Mutations in a minibinder against MnxF

The target is MnxF from Bacillaceae, modelled as this sequence: MTVDYSKMTDVNEIHDSAILEHFRNGIGHKTLVISPSYPYMFVGIIKELIGDTVMIDVETTHFAQLENREWYIHIHNIEVFYIERPGAPKIPKLEDY

Starting minibinder: SPEVAAAQQEIRELLIELIPLAQRLARGYAESDPETSSFMAMLARAFQRMLREVGGIRDYGELRQLLHNVRFLRRYVRPAEEDLRRREAAAAQ

Modelled complex:
Amino acid sequence: MTVDYSKMTDVNEIHDSAILEHFRNGIGHKTLVISPSYPYMFVGIIKELIGDTVMIDVETTHFAQLENREWYIHIHNIEVFYIERPGAPKIPKLEDY
Amino acid sequence: SPEVAAAQQEIRELLIELIPLAQRLARGYAESDPETSSFMAMLARAFQRMLREVGGIRDYGELRQLLHNVRFLRRYVRPAEEDLRRREAAAAQ
């Protein structure tokens, strides 16, 4: 048996591809994203992917100065993500706390 | 500044509470709900980073924002803990 190593990709490319696939499948759905950079957290609708960058249309409740704004977040600045899916828990609204 | 120090300390106390809880939830959901497990593992690592770095944040506005974010994230962790307890209790019956 011979393993074809020519089809293996760099480990970083595999990780990046997996993250991008989650966001690609989540276009149109609400996401929560945590970044180590200010403003640290984004909640909004995933609108599109451009290379390694996710565009999120930020919802109106966490960051008044960020309301109704499109944000471009590189996947390497995404520390945590949760993407809403049918039948799964919904992201709470900011007003609820 | 006393406001800065107080905000830093409140954030530390929340993170100290939440880190072990998120870690336990990541382990507890590993087989039954891998998506929740993965989210909790990522969250635990993010909380650990925040705890290491909060002392270096001296802008009160940034600290207020971080505090709001940690309080918001606690709302994922608490219900998940209650759900895991119910699952474990049911499995023991």
């Amino acid at each position: 048996m011979t393993v074809d190593y020519s089809k293996m990709t760099d480990v970083n490319e595999i990780h990046d591809s997996a993250i991008l696939e989650h966001f690609r499948n989540g276009i149109g759905h609400k996401t929560l994203v945590i970044s180590p950079s200010y403003p640290y957290m984004f909640v909004g609708i995933i609108k599109e992917l451009i290379g390694d960058t996710v565009m999120i249309d930020v919802e109106t409740t966490h960051f008044a100065q960020l309301e109704n704004r499109e944000w471009y977040i590189h996947i390497h600045n995404i520390e945590v993500f949760y993407i809403e899916r049918p039948g799964a828990p919904k992201i709470p609204k900011l007003e609820d706390y | 500044s006393p406001e800065v120090a107080a905000a830093q300390q409140e954030i530390r106390e929340l993170l100290i509470e939440l880190i072990p809880l998120a870690q336990r939830l990541a382990r507890g959901y590993a087989e039954s709900d891998p998506e929740t497990s993965s989210f909790m593992a990522m969250l635990a690592r993010a909380f650990q980073r925040m705890l290491r770095e909060v002392g270096g944040i001296r802008d009160y506005g940034e600290l207020r924002q971080l505090l709001h974010n940690v309080r918001f994230l606690r709302r994922y962790v608490r219900p998940a803990e209650e759900d895991l307890r119910r699952r474990e209790a049911a499995a023991a019956q």

All structures and binding outcomes here are computer predictions, not measurements.

Introducing F72H/L73I gives looser predicted binding, so the starting sequence remains the working design. On binder helix 3, Phe72 lies against target Leu32, Met41, Pro92, Leu94 and Tyr97, of which histidine keeps only Met41. Isoleucine at binder position 73 holds target Ile34 and Met41 but loses Leu32. Uncovering this nonpolar patch probably costs more than a new hydrogen bond from binder Glu62 to target Tyr40 repays.

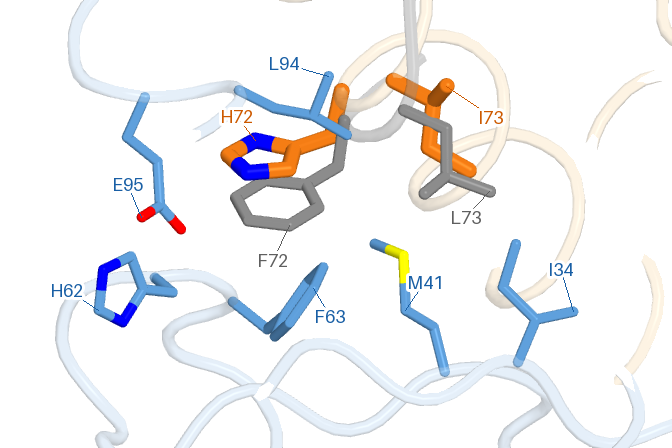
F72H/L73I near target Ile34, Met41 and Leu94, with the old binder overlaid on the new pose, old side chains gray, new ones orange and target residues blue. Dashes in these pictures mark polar contacts in a single prediction; only those that persist from model to model count as bonds in the text.

If L43M/F72M is applied, predicted binding goes down, and the pair is dropped. Binder Met72 reaches the same target residues as phenylalanine, while binder Met43 grazes target Val80 and loses leucine's faint contact with Ile34. Binder Leu73 also leaves target Leu32. Flexible methionines may fill these sites less snugly than a rigid ring and a branched chain.

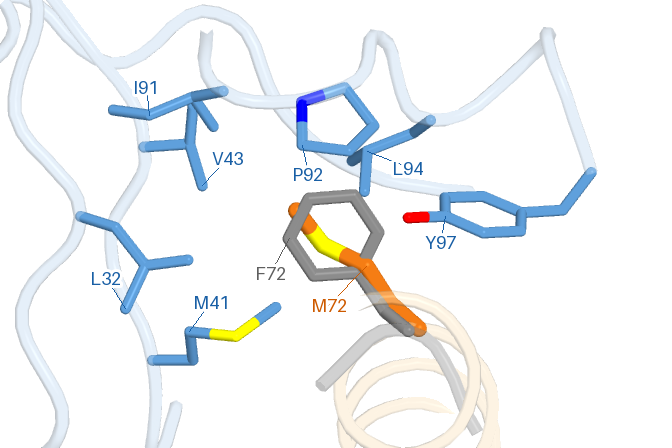
F72M among target Leu32, Met41, Pro92, Leu94 and Tyr97.

Between the working design and the L43R/Q65G variant, the better predicted binder is the working design, by a wide margin. The variant cannot be placed reliably, so its contacts are unknown. Arginine plausibly brings an unwelcome charge toward target Ile34 and Val80. Glycine removes the side chain that rests on target Tyr38 and Phe63, and may also loosen binder helix 3.

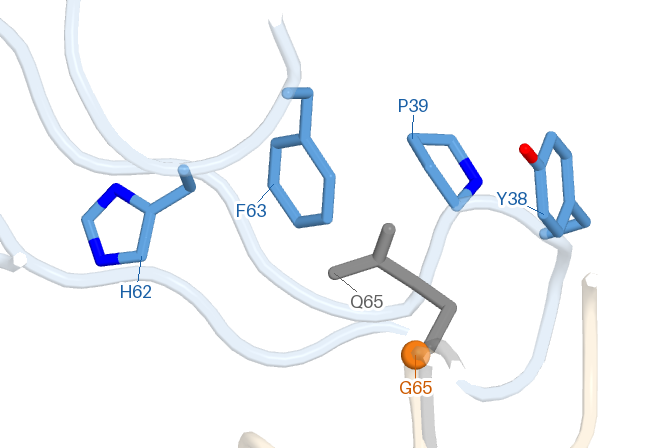
Q65G overlaid on the working design's pose, near target Tyr38 and Phe63.

Applied to the working design, R49I/M50L strongly disfavors modelled binding and is set aside. Binder Arg49, on helix 2, lies against target Pro36 and forms a salt bridge with Glu79, whereas binder Met50 only brushes target Ile34. No dependable complex emerges for the variant. Loss of the charge pair is the likelier cause, though the mutations are not tested separately.

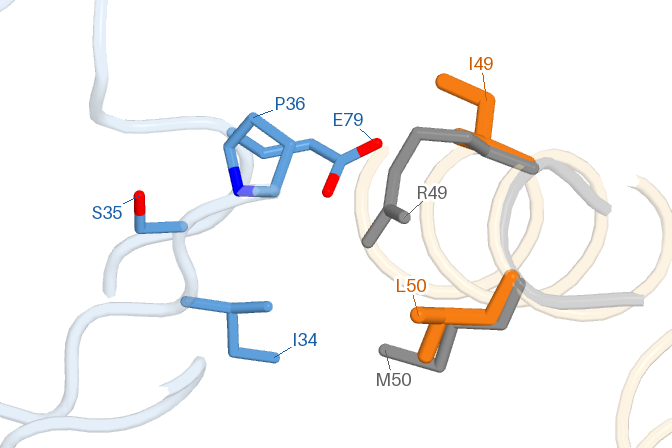
R49I/M50L overlaid on the working design's pose, near target Ile34, Pro36 and Glu79.

According to the prediction, the E62I/F72Y variant binds better than the working design, and it takes over that role. Binder Tyr72 keeps an aromatic ring against target Met41, Pro92 and Leu94 and adds a hydrogen bond to the Pro92 backbone, though Leu32 and Tyr97 drop out of contact in this model. Binder position 62 shifts from target Tyr38 to Tyr40, and binder Asn69 loses its hydrogen bond to the target Pro39 backbone. A hydroxyl that anchors the ring could explain the gain, but the isoleucine may contribute too.

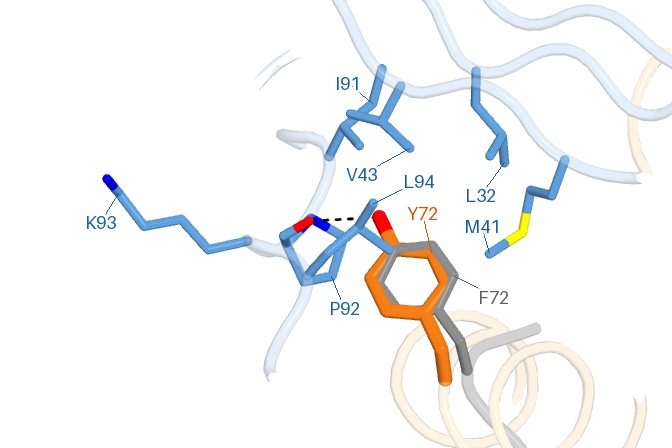
F72Y beside target Met41, Pro92 and Leu94.

With E35R/R75Q introduced, we see looser predicted binding and keep neither mutation. Binder Arg35, on helix 2, hydrogen bonds to the target Ile83 backbone but puts a positive charge beside target Arg85, which loses its salt bridge to binder Asp33. Binder Gln75 settles on target Pro92, where arginine only skims Lys93 and Glu95. Charge repulsion is a possible cost, but the pair does not establish which mutation is responsible.

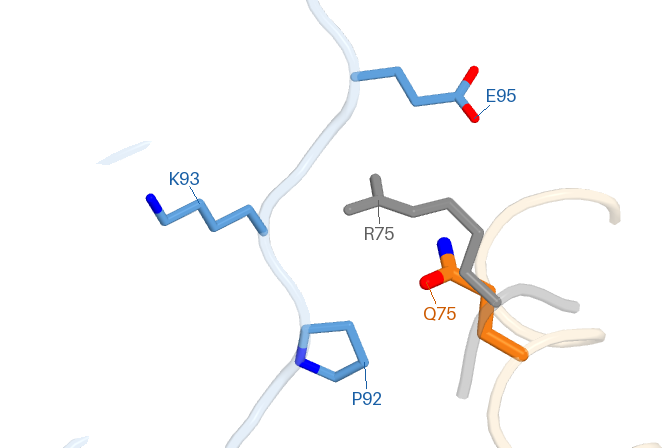
R75Q near target Pro92, Lys93 and Glu95.

When R45H/R49Y is applied, computed binding falls sharply, and the working design stands. Binder Arg45 sits at the fringe of target Glu79, the salt bridge partner of binder Arg49. The variant has no trustworthy placement, but neither histidine nor tyrosine offers a dependable positive charge, so the target's carboxylate is probably left unpaired.

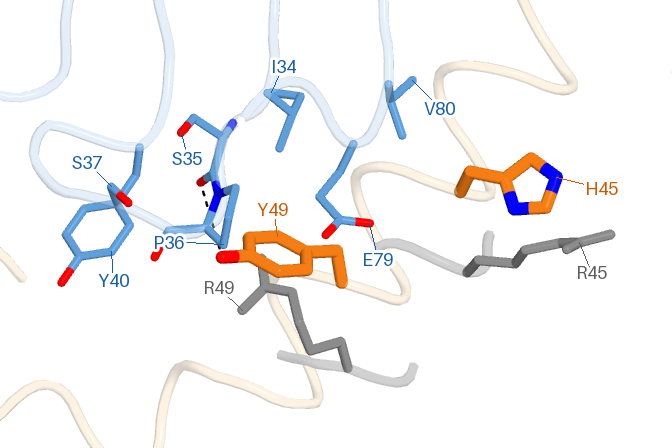
R45H/R49Y with target Pro36 and Glu79.

Of the working design and the I62V/Y76L variant, the better predicted binder is the variant, which is carried forward. On binder helix 3, Leu76 meets target Ile91 as well as Pro92, where tyrosine meets only Pro92, and the shorter Val62 nearly withdraws from target Tyr40. Elsewhere, binder Thr36 gains a hydrogen bond to target Arg85 and contact with Pro89. A smaller side chain at binder position 76 may let this target loop settle closer.

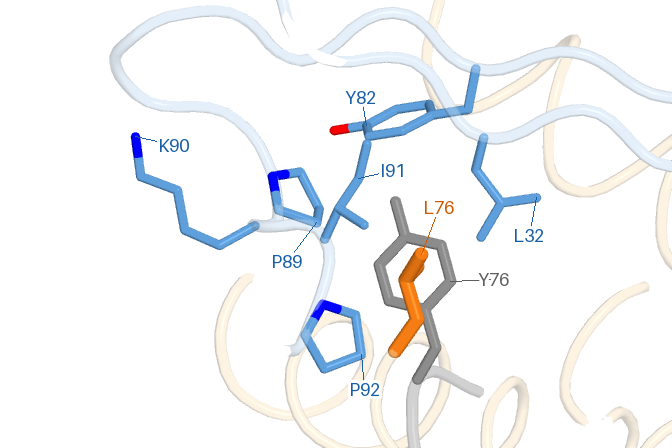
Y76L beside target Tyr82, Ile91 and Pro92.

In the working design, E35D/H68S is predicted to be about neutral for binding and is not adopted. Binder Asp35 preserves the salt bridge that glutamate now makes with target Arg85, with less packing. Binder position 68 trades contact with target His62 for a hydrogen bond to Tyr97. These small exchanges appear to balance.

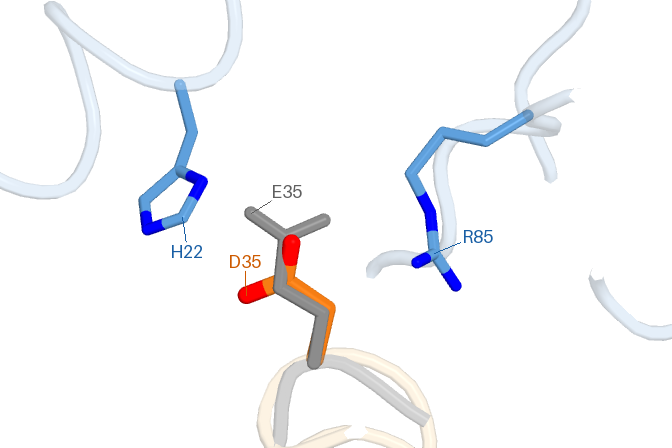
E35D near target His22 and Arg85.

The prediction has the L43S/L76M variant binding worse than the working design, which is retained. Binder Met76 keeps target Ile91 and Pro92 and adds Tyr82. Binder Ser43, however, loses leucine's light touch on target Ile34, while binder Leu73 leaves target Met41 and binder Ala80 leaves target Pro89. A small polar residue at position 43 may undermine nonpolar packing around it, outweighing methionine's extra reach.

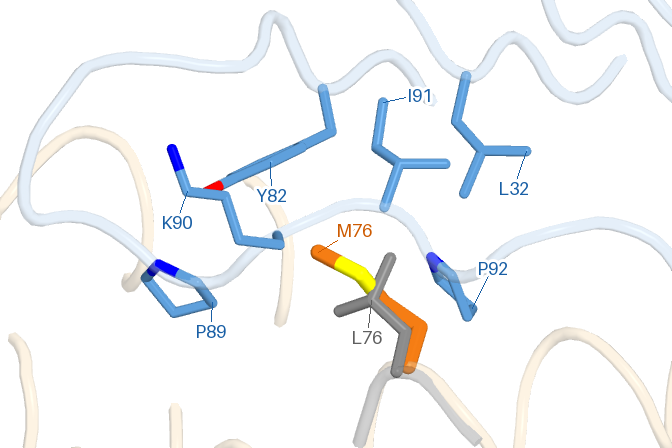
L76M among target Tyr82, Ile91 and Pro92.

If we introduce E35L/M42Q, predicted binding holds steady, and the working design is unchanged. Binder Leu35 still leans on target Arg85 but cannot form the salt bridge. Binder Gln42 keeps methionine's contact with target Val80 and gives up Phe81. Neither lost interaction seems essential here.

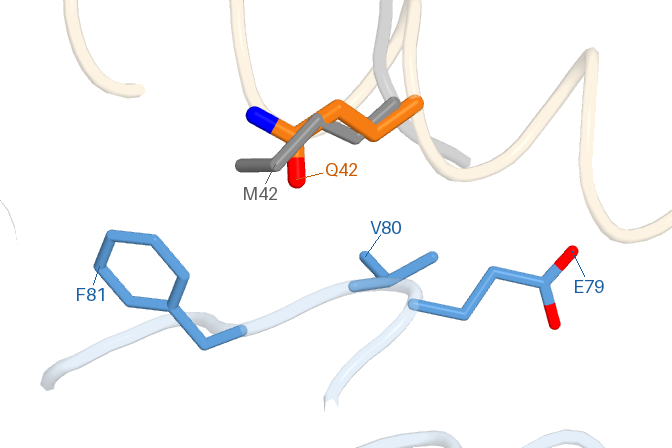
M42Q beside target Glu79, Val80 and Phe81.

With E35N/L43A applied, modelled binding drops steeply, and both mutations are discarded. Binder Asn35 touches target Arg85 without a salt bridge, and binder Ala43 only grazes target Val80. Binder Thr36 also loses target Arg85 and Pro89, and binder Leu73 loses target Leu32. Since the preceding variant tolerates losing the same salt bridge, suspicion falls on binder Leu43, whose bulk may support neighbouring contacts.

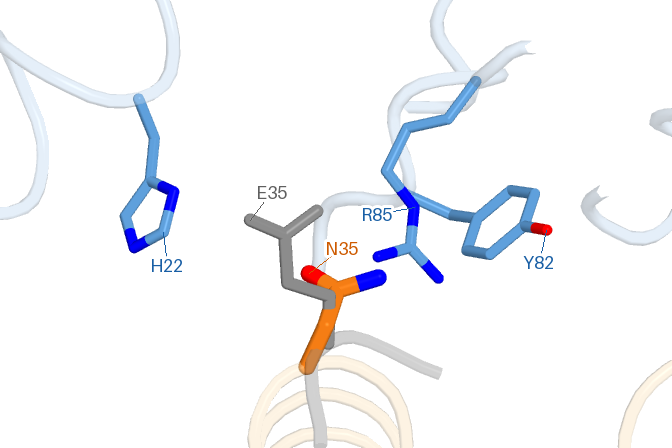
E35N near target His22, Tyr82 and Arg85.

Comparing the working design with the R49H/Y72G variant, the prediction favors the working design by far. The variant finds no reliable binding arrangement. Histidine replaces the arginine paired with target Glu79, and glycine deletes a side chain that now spans target Leu32, Met41, Val43, Pro92 and Leu94 and hydrogen bonds to the Pro92 backbone. Both contacting helices probably lose an anchor at once.

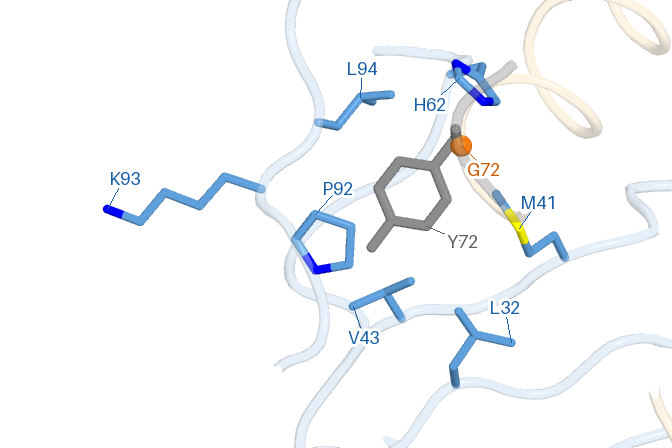
Y72G overlaid on the working design's pose, among target Leu32, Met41, Pro92 and Leu94.

Added to the working design, L76V/P79I favors predicted binding, and both mutations are kept. Binder Val76 loses target Ile91 but holds Pro92, now joined there by binder Ile79, where proline makes no lasting contact. Binder Leu43 closes onto target Val80 and binder Asp83 reaches target Pro89, while binder His68 exchanges target His62 for a hydrogen bond to the Glu95 backbone. Besides adding nonpolar surface, replacing proline may make helix 3 more regular.

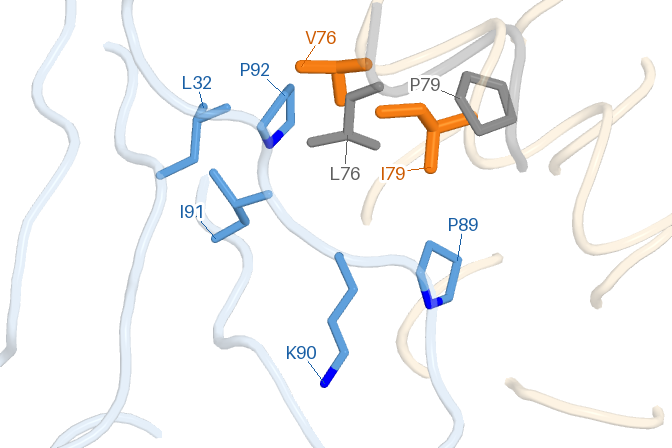
L76V/P79I along target Pro89, Ile91 and Pro92.

As modelled, the P2G/H68S variant binds much like the working design, which stays in place. Binder position 2, on helix 1, has no persistent target contact with either residue. Binder Ser68 gives up histidine's hydrogen bond to the target Glu95 backbone and finds no stable replacement, suggesting that this bond contributes little.

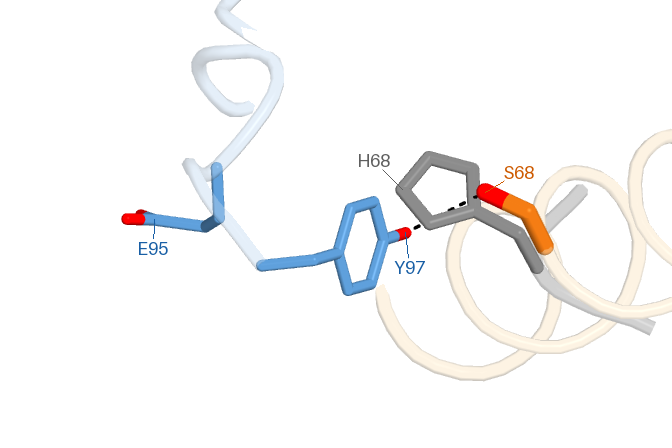
H68S near target Glu95 and Tyr97.

Introducing E35R/R87K leaves predicted binding level, and the pair is not carried forward. Binder Lys87 keeps arginine's hydrogen bond to the target Gly87 backbone. Binder Arg35 replaces the salt bridge to target Arg85 with a like charge, but rests against both Arg85 and His22. This tolerance suggests that the earlier E35R/R75Q loss owes more to R75Q, or to that design's context, than to repulsion alone.

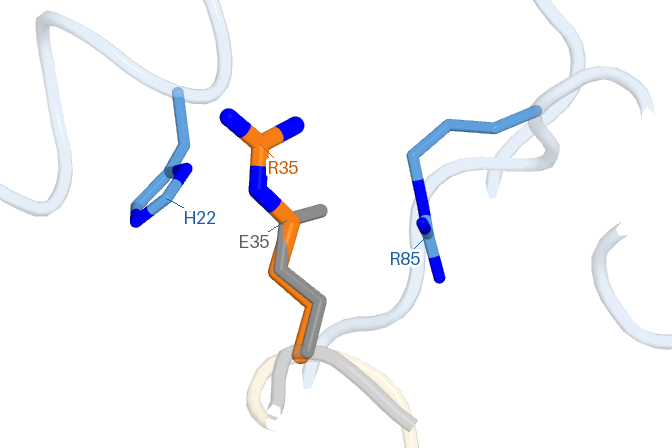
E35R beside target His22 and Arg85.

The best design overall carries E62V/F72Y/Y76V/P79I relative to the start. It is predicted to bind far better than the starting minibinder, and its interface is modelled with confidence.

Final minibinder: SPEVAAAQQEIRELLIELIPLAQRLARGYAESDPETSSFMAMLARAFQRMLREVGGIRDYGVLRQLLHNVRYLRRVVRIAEEDLRRREAAAAQ

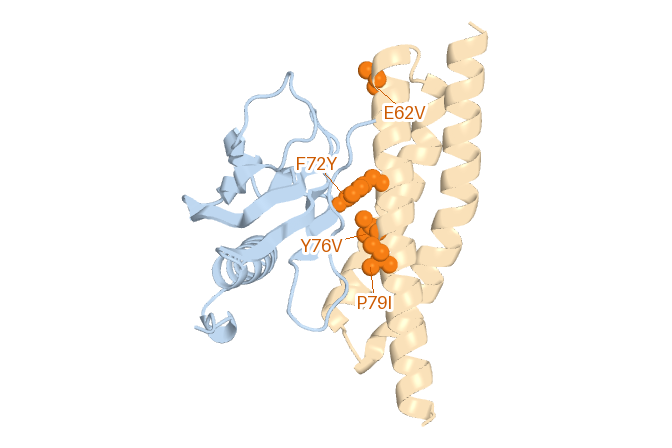
The final complex, with the target pale blue, the binder pale orange and side chains that differ from the start shown as orange spheres.

The predictions favor a binder that covers the nonpolar patch formed by MnxF's strands and the loop around its Pro92. On binder helix 3, they favor an aromatic residue at position 72, with tyrosine able both to cover target Leu32, Met41, Val43 and Leu94 and to hydrogen bond to the Pro92 backbone. Binder Leu73 extends that cover to target Ile34, and aliphatic residues at positions 76 and 79, here valine and isoleucine, suit target Pro92.

On binder helix 2, they favor keeping arginine at 49 opposite target Glu79 and leucine at 43 beside target Val80. Binder Phe39, never varied, lies on target Val80 and Tyr82, while binder Asp33 and Thr36 give target Arg85 polar partners. Binder positions 35, 42 and 68 appear more permissive. Because the mutations come in pairs, these assignments remain inferences, but the predictions argue against removing the ring at 72, removing the positive charge at 49, or replacing the leucine at 43 with a small, polar, charged or more flexible side chain.